Target, a DapH/DapD/GlmU-related protein from Lactobacillaceae: MIKFGDRVIVAPDCKFYCGEHSLNASQRFGTHANGDHYLVTYTKPITIGNDVWIGGNVTVIGGVHIGNNVVIGAGAVVTSDVPDNTVVSGVPARKIKELKPLK

Starting design, an 86-residue minibinder: MEFEATLTYDKETGNLSSHARPLRDDPNLRPEFEWIAFKGTWYVAVRVTDDKGRSRTETFRLEPDPEETDPRFTRLRPRERVPPPQ

The predicted pose of the binder on its target:
Amino acid sequence: MIKFGDRVIVAPDCKFYCGEHSLNASQRFGTHANGDHYLVTYTKPITIGNDVWIGGNVTVIGGVHIGNNVVIGAGAVVTSDVPDNTVVSGVPARKIKELKPLK
Amino acid sequence: MEFEATLTYDKETGNLSSHARPLRDDPNLRPEFEWIAFKGTWYVAVRVTDDKGRSRTETFRLEPDPEETDPRFTRLRPRERVPPPQ
Repeated sequence: MIKFGDRVIVAPDCKFYCGEHSLNASQRFGTHANGDHYLVTYTKPITIGNDVWIGGNVTVIGGVHIGNNVVIGAGAVVTSDVPDNTVVSGVPARKIKELKPLK
Repeated sequence: MEFEATLTYDKETGNLSSHARPLRDDPNLRPEFEWIAFKGTWYVAVRVTDDKGRSRTETFRLEPDPEETDPRFTRLRPRERVPPPQ
């Protein structure tokens, strides 16, 4: 599940990945009662607040909350929550600037 | 100008992706695409700049693609030209 607030601008080629597999290789596959194998997939929500600008070719990983009044630099990979009033960039994304709060 | 612009939602994983491109190459025109979320609705803004630096922007409301038959996916594509959301 992915939720967006208001006034969110997304540039091209962005990916928001809620689905993931276990970091433990032994836990990645299951078996149905009939013997067929399947991939074990977990989903973690992504939430994005209001007044957010997401640059091109950004990747956001599941379980991340992006706050309000946020800018995500093009090409960034967001693996952690982004606080309100923050610019992040890079791989992995890190804070590079604080923004003046709205209102 | 003719273009393709989609938001694709994968219901199985919860993944979302944005994709856009012009359908014809015109070296005199430079398109730029941005998706806008506002009050539960998605829009795409397309700005086209010509070789003299003049630009024009059109905004479209996105709607589910009726030609999408795979129940796993929801694809949103531009439909109606609208004023920018406010």

The site runs from Met1 to Gly19 of the target, plus Thr43. The binder's second strand forms backbone hydrogen bonds with target Asp13, Cys14 and Phe16, and its third strand with Arg7, Val8 and Val10. Between these pairings, binder side chains meet the target's hydrophobic Ile2, Phe4, Val10 and Phe16. All structures and binding effects here are computed, so however plausible they look, none has been measured.

The first design combines p.Ser17Ile and p.Trp42Lys, and is predicted to diminish binding sharply. Ile17 touches target Lys15 just as serine does. Trp42, however, covers target Phe4 and Val10, while lysine reaches only Phe4. Trading a broad ring for a charged chain on this greasy patch is the likelier cause.

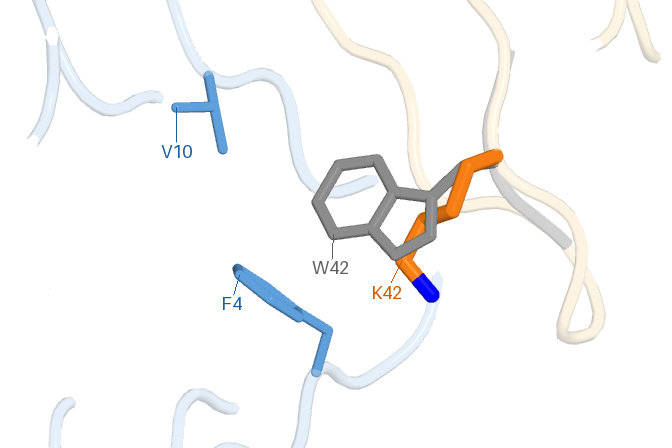
Binder p.Trp42Lys beside target Phe4 and Val10, with the old side chain gray, the new one orange and target residues blue. Dashes in these pictures mark polar contacts in a single prediction; the text counts only contacts that most of the models share.

Pairing p.Glu34Leu with p.Lys39Arg is predicted to diminish binding. Leucine keeps the contact with target Ile9 and adds Ala11, and arginine keeps the backbone hydrogen bond to target Asp6. Binder Ser18 loses its bond to the Ala11 backbone, which may outweigh the added packing.

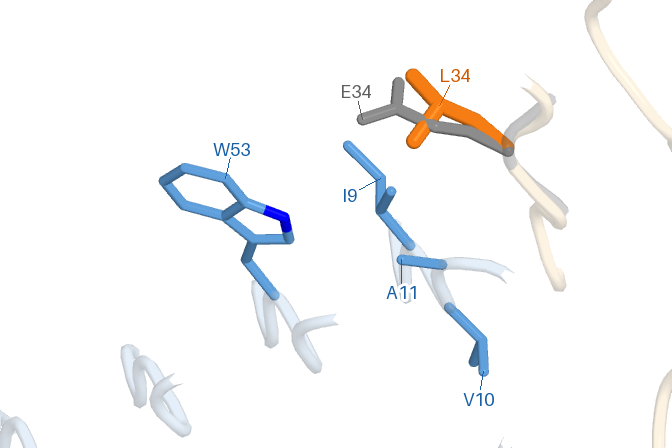
Binder p.Glu34Leu with target Ile9, Val10, Ala11 and Trp53.

On its own, p.Lys39Arg leaves predicted binding about the same. The bond to target Asp6 comes from the binder's backbone, so either basic residue can supply it. That points to Leu34 as the liability in the previous pair.

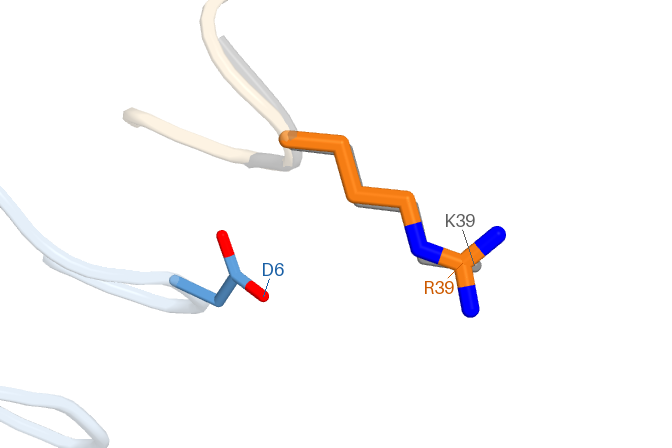
Binder p.Lys39Arg with target Asp6.

With p.Ser18Val and p.Glu34Met, binding is predicted to diminish greatly. Valine preserves the strand pairing and touches target Val10, but lacks the hydroxyl that bonds to the backbone of target Ala11, Asp13 and Cys14. Met34 leaves Ile9, and binder Trp35 slips off Ala11 and Pro12. The missing hydroxyl plausibly matters, though the changes cannot be separated.

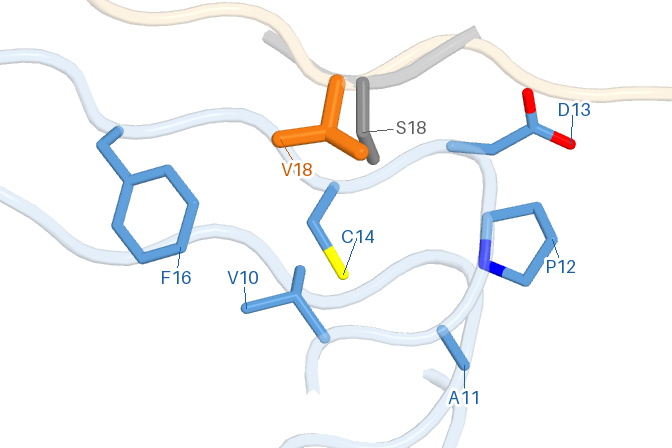
Binder p.Ser18Val with target Val10 through Cys14, and Phe16.

Next come p.Glu34Pro and p.Ile36Val, predicted to diminish binding severely. Pro34 only grazes target Ile9, where glutamate rests against it, and position 36 is marginal with either residue. Proline has no backbone NH and fits strands poorly, so it may disturb the pairing next door.

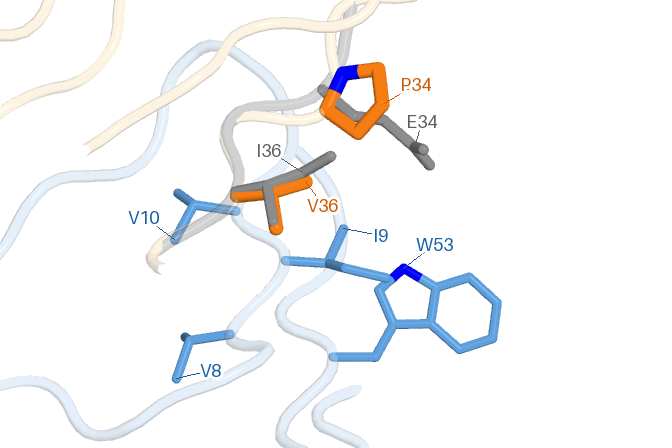
Binder p.Glu34Pro and p.Ile36Val with target Val8, Ile9, Val10 and Trp53.

The design carrying p.Asn15Ser and p.Leu16Ile is predicted to diminish binding. Ile16 retains leucine's contacts with target Ile2, Phe4 and Phe16. The shorter Ser15 gives up target Tyr17 and bonds to the backbone of Phe16 and Cys18 instead of Cys18 and Gly19. Binder Thr13 also loses its bond to Gly19, suggesting that this end of the interface loosens.

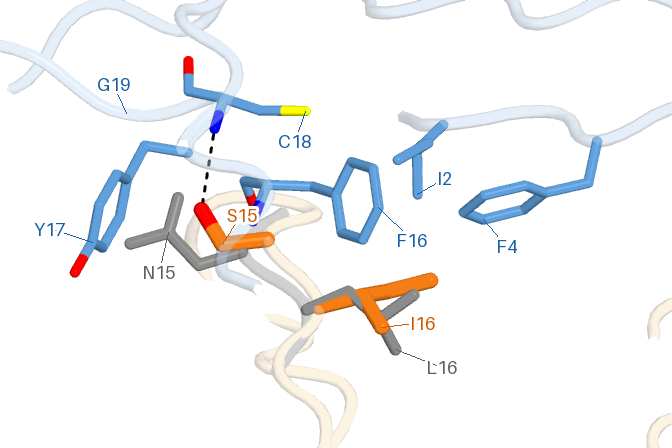
Binder p.Asn15Ser and p.Leu16Ile with target Ile2, Phe4 and Phe16 through Gly19.

Together, p.Leu16Met and p.Trp42Gln are predicted to diminish binding. Methionine reaches the same hydrophobic residues as leucine, but polar Gln42 leaves target Val10 and scarcely meets Phe4. Binder Ser18 also loses bonds to Ala11 and Asp13. Uncovering the hydrophobic patch is again a reasonable explanation.

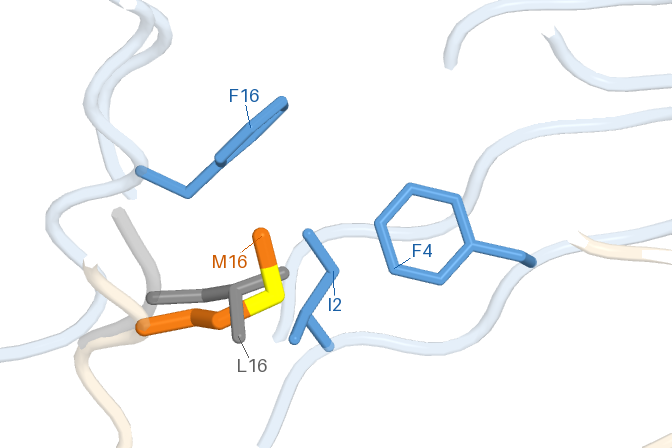
Binder p.Leu16Met with target Ile2, Phe4 and Phe16.

Predicted binding is essentially unchanged by p.Glu34Ala with p.Ile36Val. Alanine gives up most of the contact with target Ile9, so that contact seems dispensable. Because Val36 is tolerated here, the earlier loss with Pro34 probably comes from the proline.

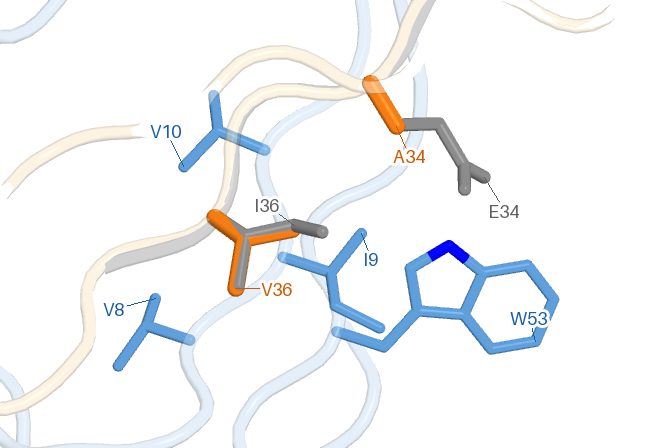
Binder p.Glu34Ala and p.Ile36Val with target Val8, Ile9, Val10 and Trp53.

Combining p.Phe33His and p.Phe38Asp is predicted to boost binding, and both changes enter the running best. His33 settles against target Pro12, which phenylalanine only brushes. Asp38 replaces ring contacts with target Asp6 and Arg7 with a hydrogen bond to the Arg7 backbone. That bond may help, but Asp38 also sits near the like-charged Asp6, and binder Ser18 loses bonds to Ala11 and Asp13, so the contacts only partly explain the gain.

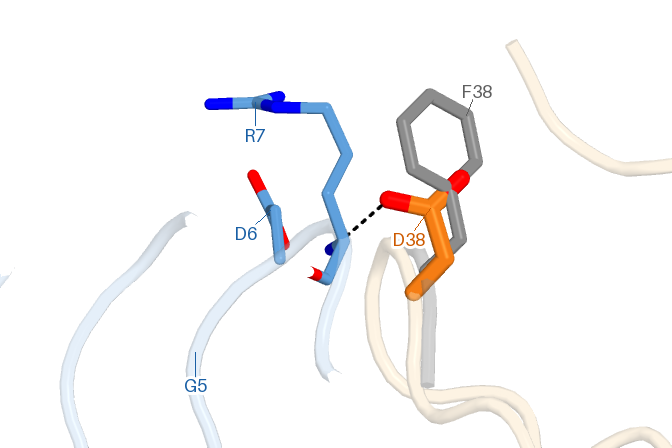
Binder p.Phe38Asp with target Gly5, Asp6 and Arg7.

On this new background, p.Asp38Ser with p.Trp42Thr is predicted to diminish binding sharply. Serine keeps the bond to target Arg7 and removes the charge repulsion, which looks harmless. Little Thr42 makes no lasting contact with the target, so losing the cover on Phe4 and Val10 is the stronger suspect.

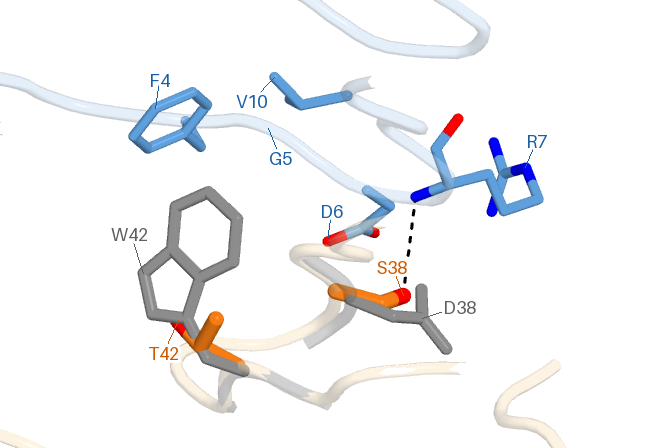
Binder p.Asp38Ser and p.Trp42Thr with target Phe4 through Arg7, and Val10.

A large drop in predicted binding follows p.Tyr9Arg with p.Glu34Leu. Tyr9 lightly touches target Met1 and Ile2, whereas arginine finds no stable partner. Leu34 again adds target Ala11. Binder Ser18 regains bonds, but Thr13 loses its bond to target Gly19 and His33 leaves Pro12. Either change could be responsible, and Leu34 has now appeared in two weaker designs.

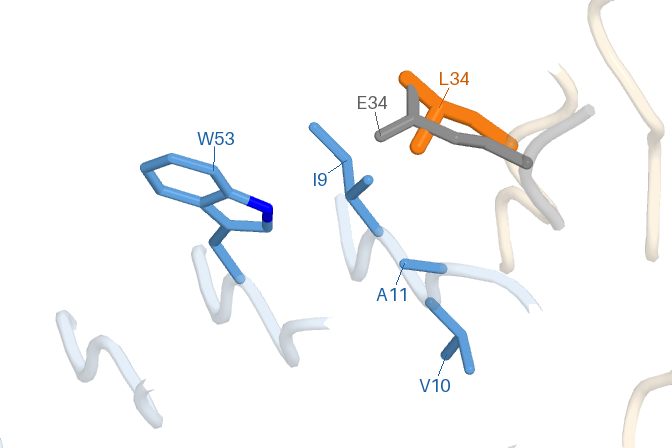
Binder p.Glu34Leu with target Ile9, Val10, Ala11 and Trp53.

The pair p.Ala37Ile and p.Trp42Tyr is predicted to diminish binding greatly. Ile37 keeps the strand pairing and adds side-chain contact with target Val8, while Tyr42 holds Phe4 but misses Val10. A smaller aromatic may not span the patch, or isoleucine may crowd it, since both positions touch Phe4.

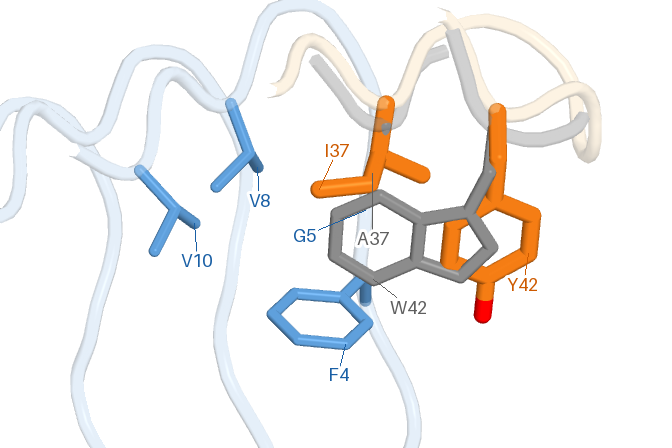
Binder p.Ala37Ile and p.Trp42Tyr with target Phe4, Gly5, Val8 and Val10.

Introducing p.Ser18Thr and p.Trp35Phe is predicted to boost binding, and this design becomes the running best. Where Ser18 has drifted to a light touch, Thr18 restores the hydrogen bonds to the backbone of target Ala11, Asp13 and Cys14. Threonine offers valine's strand-friendly branching while keeping a hydroxyl. Phe35 retains target Val10 and adds Pro12, which binder Ala20 also picks up as His33 lets go. Both changes could contribute.

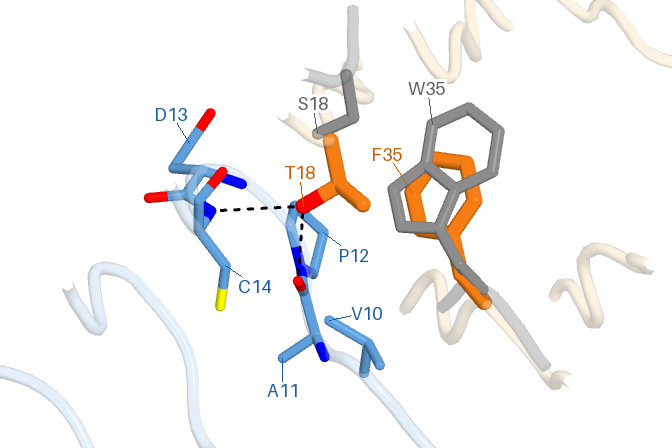
Binder p.Ser18Thr and p.Trp35Phe with target Val10 through Cys14.

Reverting position 33 with p.His33Phe is predicted to boost binding, and the change is carried forward. Phenylalanine lies against target Pro12, which histidine now hardly reaches, and aromatic faces stack well on proline rings. This hints that Asp38 drove the earlier paired gain, although the surroundings have since changed.

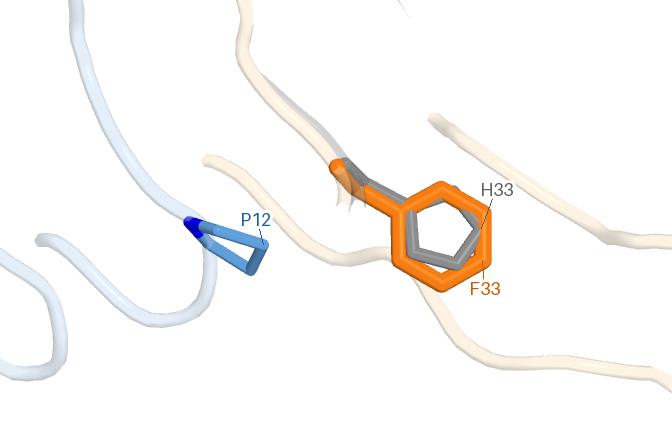
Binder p.His33Phe with target Pro12.

Binding is predicted to diminish steeply with p.Phe35Thr and p.Lys39Tyr. Thr35 keeps its backbone bond to target Val10 but loses the side-chain contacts with Val10 and Pro12, and binder Ala20 and Phe33 leave Pro12 too. Tyr39 gains contact with target Asp6 and a hydrogen bond to Arg7, apparently too little to offset the lost hydrophobic cluster.

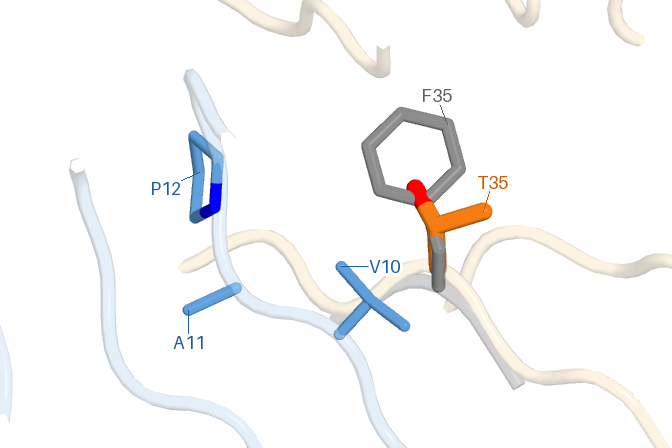
Binder p.Phe35Thr with target Val10, Ala11 and Pro12.

The change p.Phe33Leu makes little difference to predicted binding, and the running best keeps Phe33. Leucine only skims target Pro12, and binder Phe35 loses that contact as well, while Ala37 regains target Phe4. The contacts do not clearly explain the tie, but a ring at 33 appears optional.

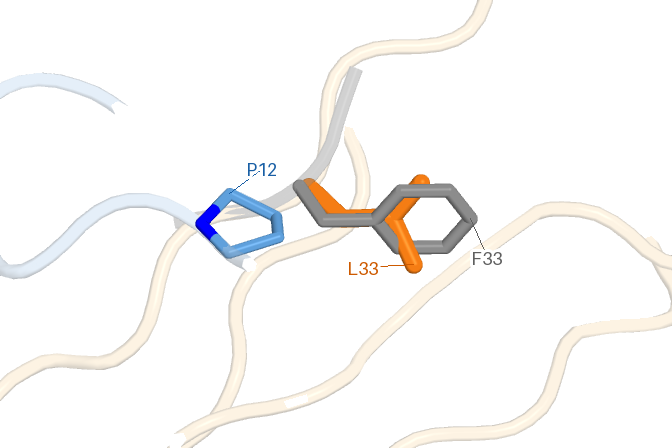
Binder p.Phe33Leu with target Pro12.

The best design overall differs from the start by p.Ser18Thr, p.Trp35Phe and p.Phe38Asp. It is predicted to bind far better, with a confidently modelled interface.

Final design: MEFEATLTYDKETGNLSTHARPLRDDPNLRPEFEFIADKGTWYVAVRVTDDKGRSRTETFRLEPDPEETDPRFTRLRPRERVPPPQ

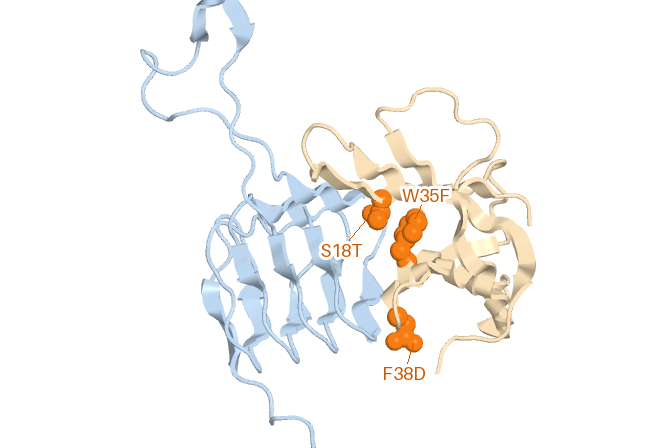
The final complex, with the target pale blue, the binder pale orange and side chains that differ from the start as orange spheres.

For this target, the predictions favor a binder that pairs with both exposed strands and covers the hydrophobic residues between them. That means Leu16 against target Ile2, Phe4 and Phe16, an aromatic at 35 against Val10 and Pro12, and Trp42 across Phe4 and Val10. Every design replacing Trp42 fares worse, though each carries a second change. Phenylalanine or leucine suits position 33, near target Pro12.

The favored polar residues bond to the target's backbone: Asn15 to Cys18 and Gly19, Thr18 to the Ala11 to Cys14 turn, and Asp38 to Arg7. Position 39 accepts lysine or arginine, 34 glutamate or alanine, and 36 isoleucine or valine. The predictions argue against proline or leucine at 34 and, less cleanly, against removing the hydroxyl at 18, shrinking 35 or 42 to a polar residue, enlarging Ala37, or putting arginine at 9 beside target Ile2.